# Redesigning an antibody against a Methylobacterium helix-hairpin-helix protein

The starting design is an antibody Fv, a VH chain paired with a VL chain. It sits against an arginine-rich patch of helix and loop on its target, a helix-hairpin-helix DNA-binding motif class 1 domain-containing protein from Methylobacterium. All structures and binding outcomes here are computed predictions, not measurements.

Target sequence: MASASTAAEPAASGTSIDLNTASVEELNALGAGMIGRRIIAFRPYASPEDLVNRRVLKRSDFEVIKTAITVR

Starting design: VH: QVQLQESGPGLVKPSETLSVTCTVSGGSISSGSVYWGWIRQPPGKGLEWIGSILGSGTPHYNPSLKSRVTISVDTSKNQFSLKLSSVTAADTAVYYCARDFRDDDDDDDDSPPGVFEHWGQGTLVTVSS VL: DIQMTQSPSTLSASVGDSVTITCRASQSVDDLLAWYQQKPGKAPKLLIYKASTLQSGVPSRFSGSGSGTEFTLTISSLQPDDFATYYCQQVWFLPFTFGQGTKLEIK

Predicted complex (target, then binder):
């Protein structure tokens, strides 16, 4: 999305989880294990790639979740 | 080789602000996704992580100190600094600055933030009236 | 906060002995556990990261094991240089937390 607006959370892709606002439960459900508290602890994120560039997650875990996550 | 050195006043009065600066040599503080940390150790006691900052300026603080701590980067001087406000005698400690460990030889380096290989020598800051 | 509990707090041993120091986390920290050595008046020195990966330049008589909540540092064939205080540190949760330390003393 070219704008920074998050007004239209994608309901049809309701599996697209915002790294900066998602709950621990939503993050833990992504399929990479109990990563939620760790992801929340390293907020904020400028892009999903921050997870690996800042070594918050292993690259293998990022590959599992990358299509289900976003940064708004 | 990266080297770190702490500097600042060794004596601070209660209720004032403790300030320590870490000067980095042998590498750039602004390089990439490297965290720069502050750790303290009261005399004869264990280690406490105060906080860390990315070279880009994003900080993370120990919640026990969060309301009193500020960590900042000065890329023009290749330094990062710690300020701890409203100090008491409980804040008397050796203050260390440190750089996250990175395995530069491993393209798949998955070393987590918070593991510190490069440490300064430490500087004792005493809080006393 | 994740509490890291080391045992024993103090350990006496002789040169040539093998010793084991234990570190227990109050919750699983996966394998994100580091070990440090600290001598009086000096900064801590990284020995091991990711529970069992030996840092470059650290003698092979140091080894680490464990995952989840239980971790060990083993020093085989102690040398005079090994008498120091040892700390574990978890880096899975913020705040990063250290064990209280184990002082290894010459008997």
């Amino acid at each position: 999305m070219a704008s920074a607006s998050t007004a239209a959370e994608p309901a049809a892709s309701g599996t697209s989880i915002d790294l900066n606002t998602a709950s621990v439960e939503e993050l833990n459900a992504l399929g990479a294990g109990m990563i939620g508290r760790r992801i929340i602890a390293f907020r904020p994120y400028a892009s999903p790639e921050d997870l690996v560039n800042r070594r918050v997650l292993k690259r293998s875990d990022f590959e599992v979740i990358k299509t289900a996550i976003t940064v708004r | 080789q990266v080297q770190l050195q702490e500097s600042g006043p060794g004596l601070v009065k209660p209720s004032e602000t403790l300030s320590v600066t870490c000067t980095v040599s042998g590498g750039s503080i602004s390089s990439g996704s490297v965290y720069w940390g502050w750790i303290r150790q009261p005399p004869g006691k264990g280690l406490e992580w105060i906080g860390s900052i990315l070279g880009s300026g994003t900080p993370h603080y120990n919640p026990s100190l969060k309301s009193r701590v500020t960590i900042s980067v000065d890329t023009s001087k290749n330094q990062f600094s710690l300020k701890l406000s409203s100090v008491t005698a409980a804040d008397t400690a050796v203050y260390y600055c440190a750089r996250d460990f990175r395995d530069d030889d491993d393209d798949d380096d998955d070393s987590p933030p918070g593991v510190f290989e490069h440490w300064g020598q430490g500087t004792l800051v005493t809080v006393s009236s | 906060d994740i509490q890291m509990t080391q045992s024993p707090s103090t350990l006496s041993a002789s040169v040539g002995d093998s010793v084991t120091i234990t570190c227990r986390a109050s919750q699983s920290v996966d394998d994100l556990l580091a070990w440090y050595q600290q001598k009086p008046g000096k900064a801590p020195k990284l020995l091991i990261y990711k529970a069992s990966t030996l840092q470059s330049g650290v003698p092979s008589r140091f080894s680490g094991s464990g995952s989840g909540t239980e971790f060990t540092l083993t020093i085989s064939s102690l040398q005079p240089d090994d008498f120091a205080t040892y700390y574990c540190q978890q880096v899975w949760f913020l705040p990063f937390t250290f064990g209280q330390g184990t002082k290894l003393e010459i008997k």

Numbering runs sequentially along each chain, and residues without a VH or VL label belong to the target. VL Gln27 and VL Phe93 meet Arg37, while the backbones of VL Val91 and VL Trp92 hydrogen-bond to Arg38. Both chains gather around Phe42, and the VH loops reach Arg54 and Arg55. Each variant is built from, and compared with, the best design so far, called the parent sequence.

1. VH His60 to Leu and VH Pro113 to Tyr replace residues resting on the target's Phe42, with the proline also touching Arg55. With these replacements, the binder is predicted to grip the target worse. No reliable pose emerges to explain why, although tyrosine may be too bulky for the proline's place.

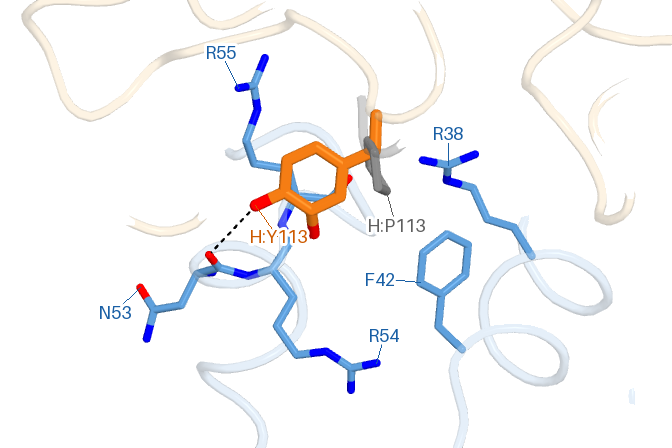
VH Pro113 to Tyr near Phe42 and Arg55, with the old side chain gray, the new one orange and target residues blue. Throughout, dashed lines are the polar contacts of just the one model drawn; the description keeps to bonds found in a majority of the models.

2. VH Tyr35 to His changes a residue that touches Phe42 and hydrogen-bonds to Arg54, while VH Arg102 to Tyr removes a positive charge lying against Arg55. Assuming the binder acquires both, the complex is expected to be less stable. The pose is uncertain, but any relief of charge repulsion seems insufficient to offset what is lost.

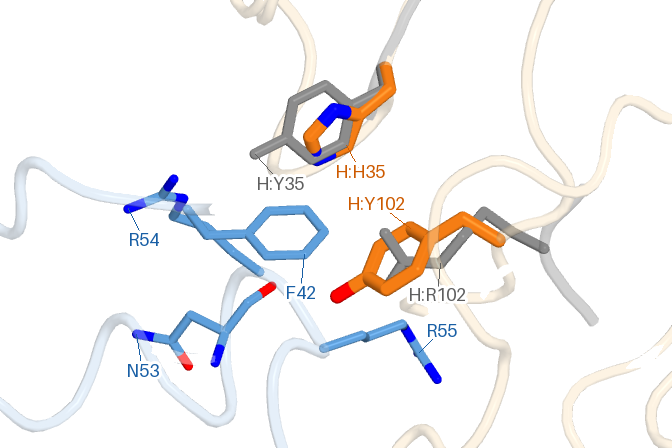
VH Tyr35 to His and VH Arg102 to Tyr, overlaid on the parent's pose near Phe42, Arg54 and Arg55.

3. VH Pro112 to Gln and VH Pro113 to Asp alter neighbours in CDR-H3, the long third binding loop of VH. The first grazes Arg38 and Arg55, and the second lies against Phe42 and Arg55. The pair leaves the antibody a much weaker predicted binder, with no dependable pose. Prolines restrict backbone motion, so losing both may loosen the loop.

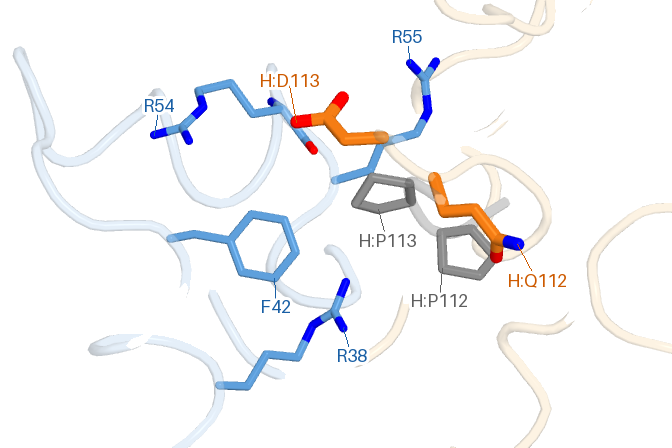
VH Pro112 to Gln and VH Pro113 to Asp near Arg38, Phe42 and Arg55.

4. VH Tyr35 to Arg replaces the ring contacting Phe42 and Arg54, and VL Leu32 to Arg replaces a residue that brushes Arg38. With both, the modelled grip is worse. VH Arg35 hydrogen-bonds to the backbone of Arg54, VL Arg32 touches Lys58, and VH Asp109 gains a salt bridge to Arg59. However, VH Arg35 also sits near the positive charges of Arg54 and Arg55, and repulsion may outweigh those gains.

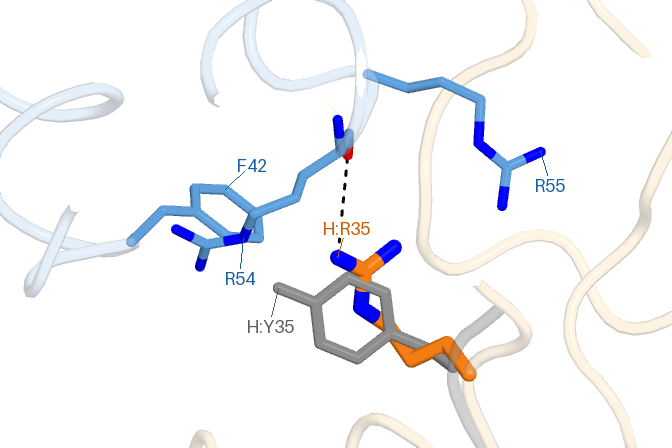
VH Tyr35 to Arg beside Phe42, Arg54 and Arg55.

5. VH Asp110 to Tyr changes a residue that hardly reaches Arg55, and VL Phe93 to Val shrinks one resting on Arg37. Once the binder acquires both, the complex is predicted to be more stable, and this becomes the parent sequence. VH Tyr110 lies against Leu57 and Lys58, VL Val93 touches Arg37 and Ala41, and VH Asp108 gains a hydrogen bond to Ser60. Broader packing probably helps, though either replacement could be responsible.

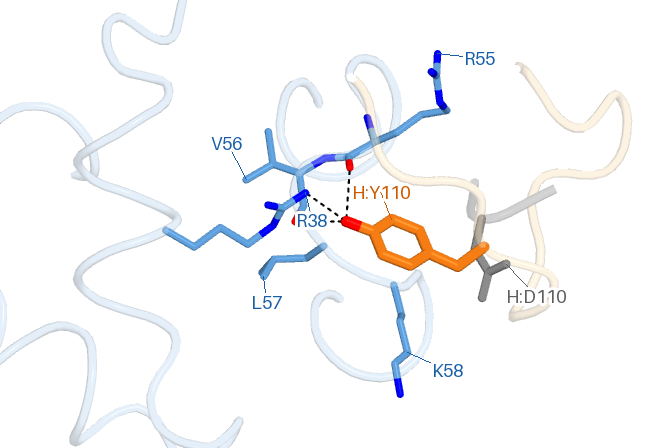
VH Asp110 to Tyr beside Arg55, Leu57 and Lys58.

6. VH Tyr110 to Asp takes the ring off Leu57 and Lys58, while VH Ser111 to Pro changes a residue whose backbone hydrogen-bonds to Arg55. Together they leave a weaker predicted binder. The proline keeps that bond and VH Asp110 touches Arg55, but VH Phe101 and VH Asp108 lose their hydrogen bonds to the target. The missing ring is a plausible cause.

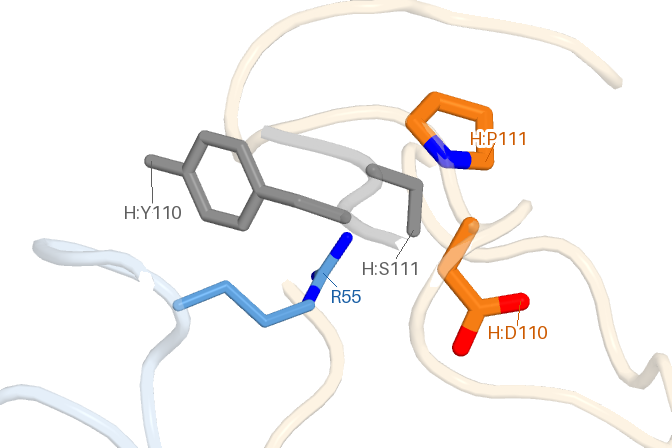
VH Tyr110 to Asp and VH Ser111 to Pro near Arg55, with the parent overlaid on the variant's pose.

7. VH Leu54 to Lys replaces a contact with the target's Arg54, and VH Tyr110 to Asn replaces the ring on Leu57 and Lys58. With these, the binder is expected to grip far worse. It cannot be placed reliably, but lysine may repel Arg54, and asparagine offers little of tyrosine's packing surface.

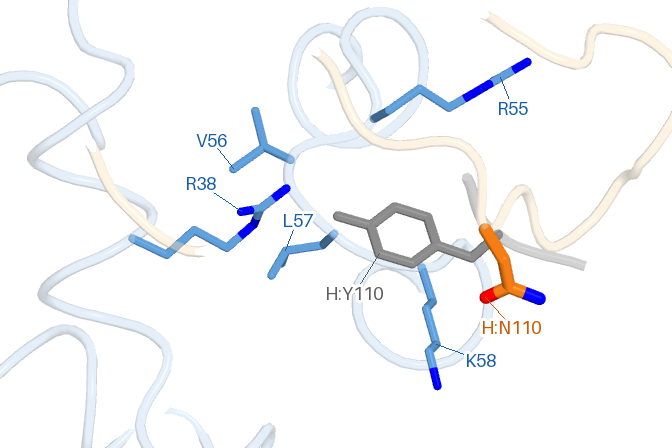
VH Tyr110 to Asn near Arg55, Leu57 and Lys58.

8. VH Pro112 to Lys alters a residue skimming Arg38 and Arg55, and VL Val93 to Pro alters one touching Arg37 and Ala41. Assuming both are made, the computed complex is far less stable. Its geometry is uncertain. Lysine may be unwelcome among the arginines, and moving prolines in or out could reshape either loop.

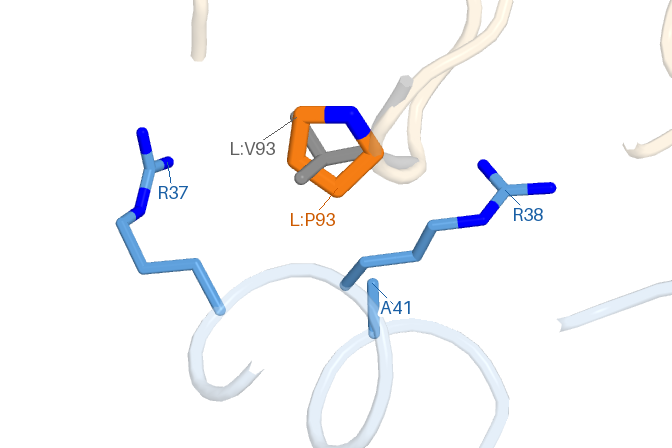
VL Val93 to Pro, overlaid on the parent's pose near Arg37, Arg38 and Ala41.

9. VH His60 to Glu changes a residue that touches Phe42 and now hydrogen-bonds to Arg54. VH Phe101 to Leu changes one whose backbone bonds to Arg55. The pair makes a stronger predicted binder and is carried forward. VH Glu60 stays on Phe42 and forms a salt bridge with Arg54, VH Leu101 keeps the backbone bond, and VL Leu94 loses contact with Ala41. Charge pairing is a likely benefit, though the leucine may contribute.

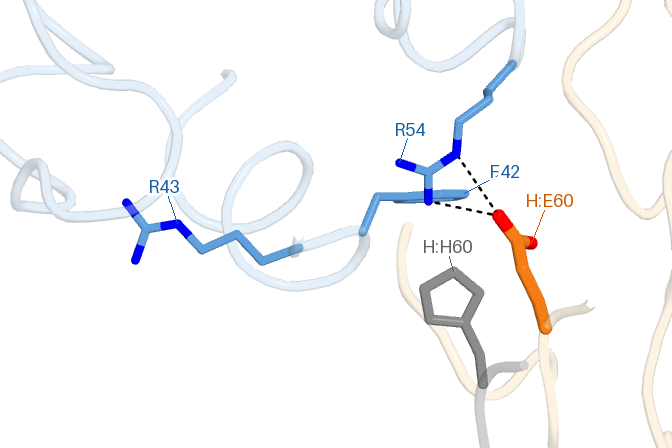
VH His60 to Glu beside Phe42, Arg43 and Arg54.

10. VH Glu60 to Tyr replaces the acid contacting Arg54 and Phe42, and VH Ser111 to Asn changes a backbone partner of Arg55. With both, the predicted grip is worse. VH Tyr60 touches and hydrogen-bonds to Arg54, and VH Asn111 preserves the backbone bond. A neutral hydrogen bond is probably a poor substitute for the salt bridge.

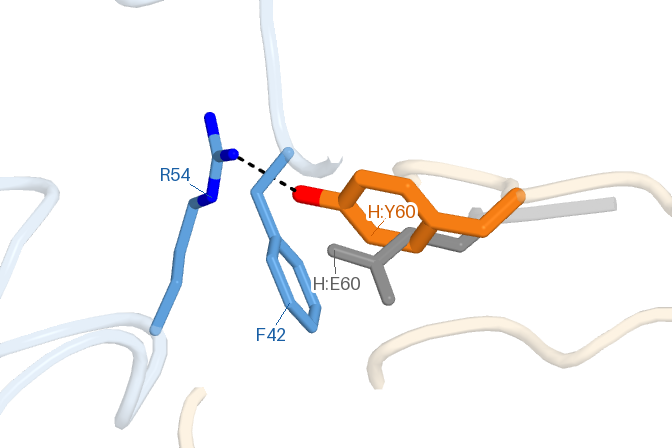
VH Glu60 to Tyr beside Phe42 and Arg54.

11. VH Tyr110 to Ile comes with VL Phe96 to Trp, which enlarges a ring on Phe42. The tyrosine now covers Arg55, Leu57 and Lys58 and hydrogen-bonds to Arg38 and the Arg55 backbone. Given these replacements, the complex is expected to be much less stable. VH Ile110 touches only Arg55, and although VL Trp96 still meets Phe42, VH Glu60 no longer does. Isoleucine lacks tyrosine's reach and hydroxyl, which may explain part of the loss.

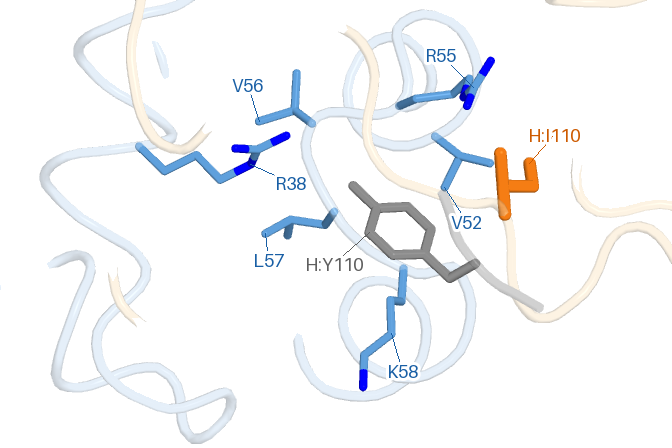
VH Tyr110 to Ile near Arg38, Arg55, Leu57 and Lys58.

12. VH Leu101 to Trp enlarges a residue whose backbone bonds to Arg55, and VL Phe96 to Leu removes a ring from Phe42. These leave a far weaker binder in the prediction. VH Trp101 only grazes Arg55, with VH Asp100 gaining a backbone bond there instead, and VL Leu96 makes no lasting contact. Too much bulk at one site and too little at the other could both matter.

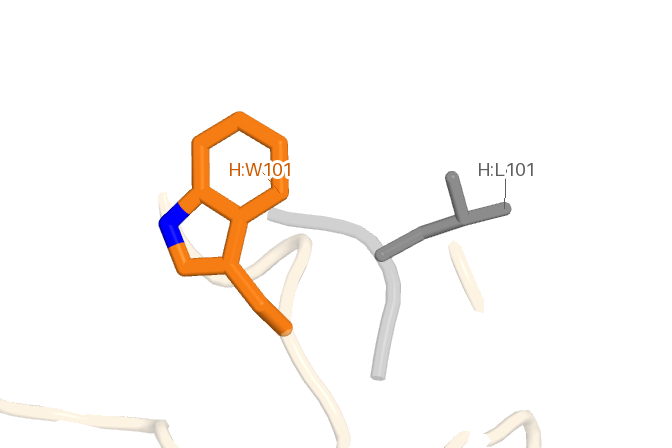
VH Leu101 to Trp, with no target residue near enough to draw.

13. VH Gly57 to Glu changes a position with no consistent target contact, and VH Ser111 to Asn again changes a backbone partner of Arg55. With this pair, the binder is predicted to grip better, and it becomes the parent sequence. VH Glu57 finds no steady partner, VH Asn111 keeps the backbone bond, and VH Glu60 comes off Phe42. These contacts do not explain the gain, though extra negative charge might attract the basic patch from a distance.

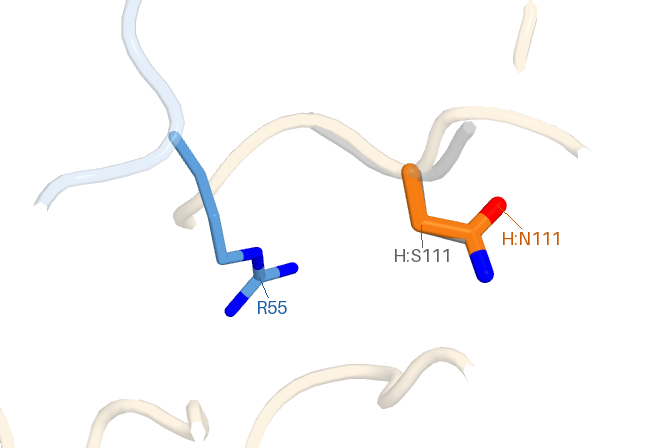
VH Ser111 to Asn beside Arg55.

14. VH Leu101 to Glu alters another backbone partner of Arg55, while VH Tyr110 to Asp removes the ring engaging Arg38 and the stretch from Arg55 to Lys58. Assuming the binder acquires both, the modelled complex is far less stable. VH Glu101 scarcely reaches Arg55, and VH Asp110 holds no steady contact. Negative charge apparently cannot stand in for a close fit here.

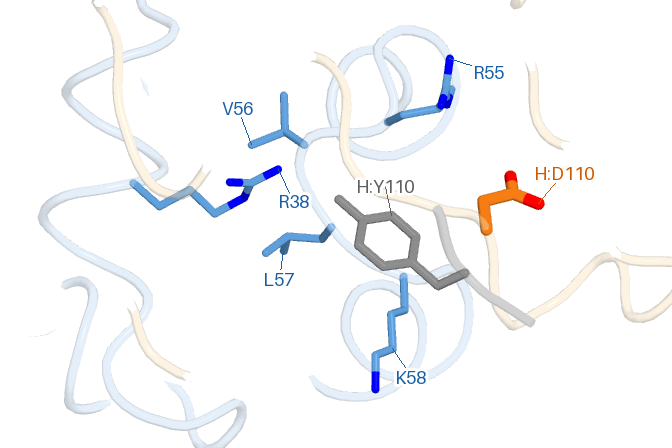
VH Tyr110 to Asp near Arg38 and the target loop from Arg55 to Lys58.

15. VH Leu54 to Pro replaces a side chain lying on the target's Arg54, and VL Val91 to Ile enlarges a residue whose backbone bonds to Arg38. The result is a weaker predicted binder. VL Ile91 retains its bond, but VH Pro54 loses touch with the target, so reduced packing is a likely cause.

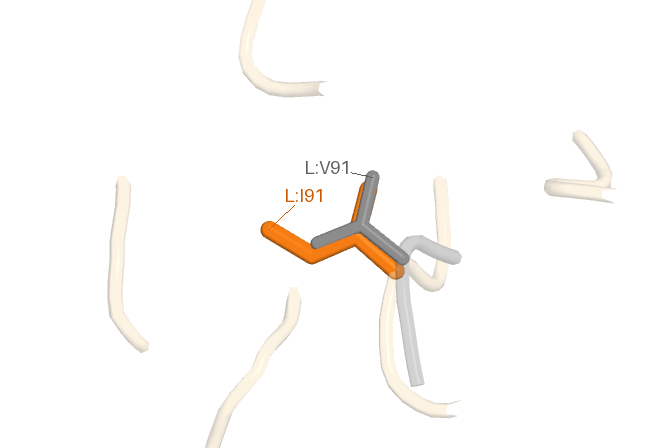
VL Val91 to Ile, with no target residue close enough to show.

16. VH Tyr35 to Leu removes a ring that now rests on Arg54 and hydrogen-bonds to its backbone, and VH Pro113 to Glu replaces a contact with Arg55. With both, the binder is expected to grip far worse. No trustworthy pose results, but leucine's side chain cannot supply that hydrogen bond, and glutamate may relax the loop.

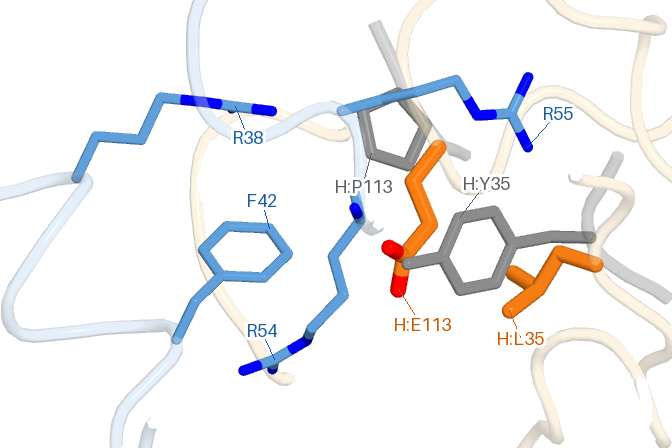
VH Tyr35 to Leu and VH Pro113 to Glu near Phe42, Arg54 and Arg55.

The best design overall is variant 13, predicted to bind far better than the start. It carries VH Asp110 to Tyr and VL Phe93 to Val from variant 5, VH His60 to Glu and VH Phe101 to Leu from variant 9, and its own VH Gly57 to Glu and VH Ser111 to Asn.

Final design: VH: QVQLQESGPGLVKPSETLSVTCTVSGGSISSGSVYWGWIRQPPGKGLEWIGSILGSETPEYNPSLKSRVTISVDTSKNQFSLKLSSVTAADTAVYYCARDLRDDDDDDDYNPPGVFEHWGQGTLVTVSS VL: DIQMTQSPSTLSASVGDSVTITCRASQSVDDLLAWYQQKPGKAPKLLIYKASTLQSGVPSRFSGSGSGTEFTLTISSLQPDDFATYYCQQVWVLPFTFGQGTKLEIK

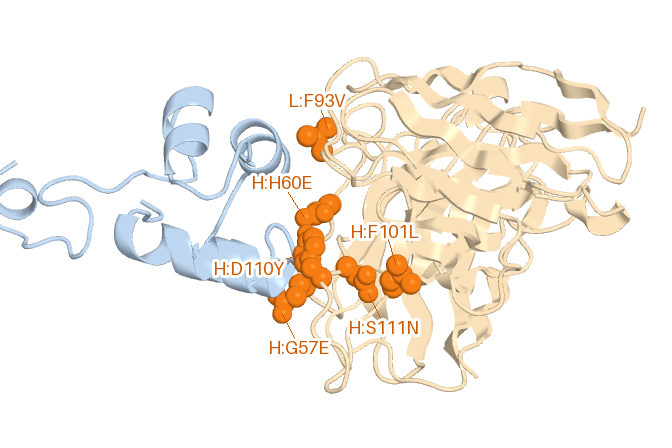
The final complex, with the target pale blue, the binder pale orange and side chains that differ from the start as orange spheres.

What does this target want? Because replacements come in pairs, individual preferences are inferences, but the predictions favor surrounding its arginines with well-placed acids, packing and hydrogen bonds. Arg54 pairs with VH Glu60 and rests against VH Tyr35 and VH Leu54. Arg55 pairs with VH Asp100 and bonds to the backbones of VH Ser33, VH Leu101, VH Asn111 and VH Pro112, where loop shape probably matters most. VH Tyr110 supplies a large ring with a polar tip, covering Arg55, Leu57 and Lys58 while bonding to Arg38 and the backbones of Arg55 and Val56.

Along the target's helix, the predictions favor hydrophobic side chains, with VL Val93 on Ala41 and both VL Leu94 and VL Phe96 on Phe42. Hydrogen bonds complete this side, from VL Gln27 to Arg37 and from the backbones of VL Val91 and VL Trp92 to Arg38.

They disfavor adding positive charge beside the arginines, removing VH Pro112 or VH Pro113, and replacing VH Tyr35, VH Leu54, VH Tyr110 or VL Phe96. Acids appear useful where they pair with an arginine or displace nothing important, and costly where they take the place of a well-fitted tyrosine or a loop-shaping proline.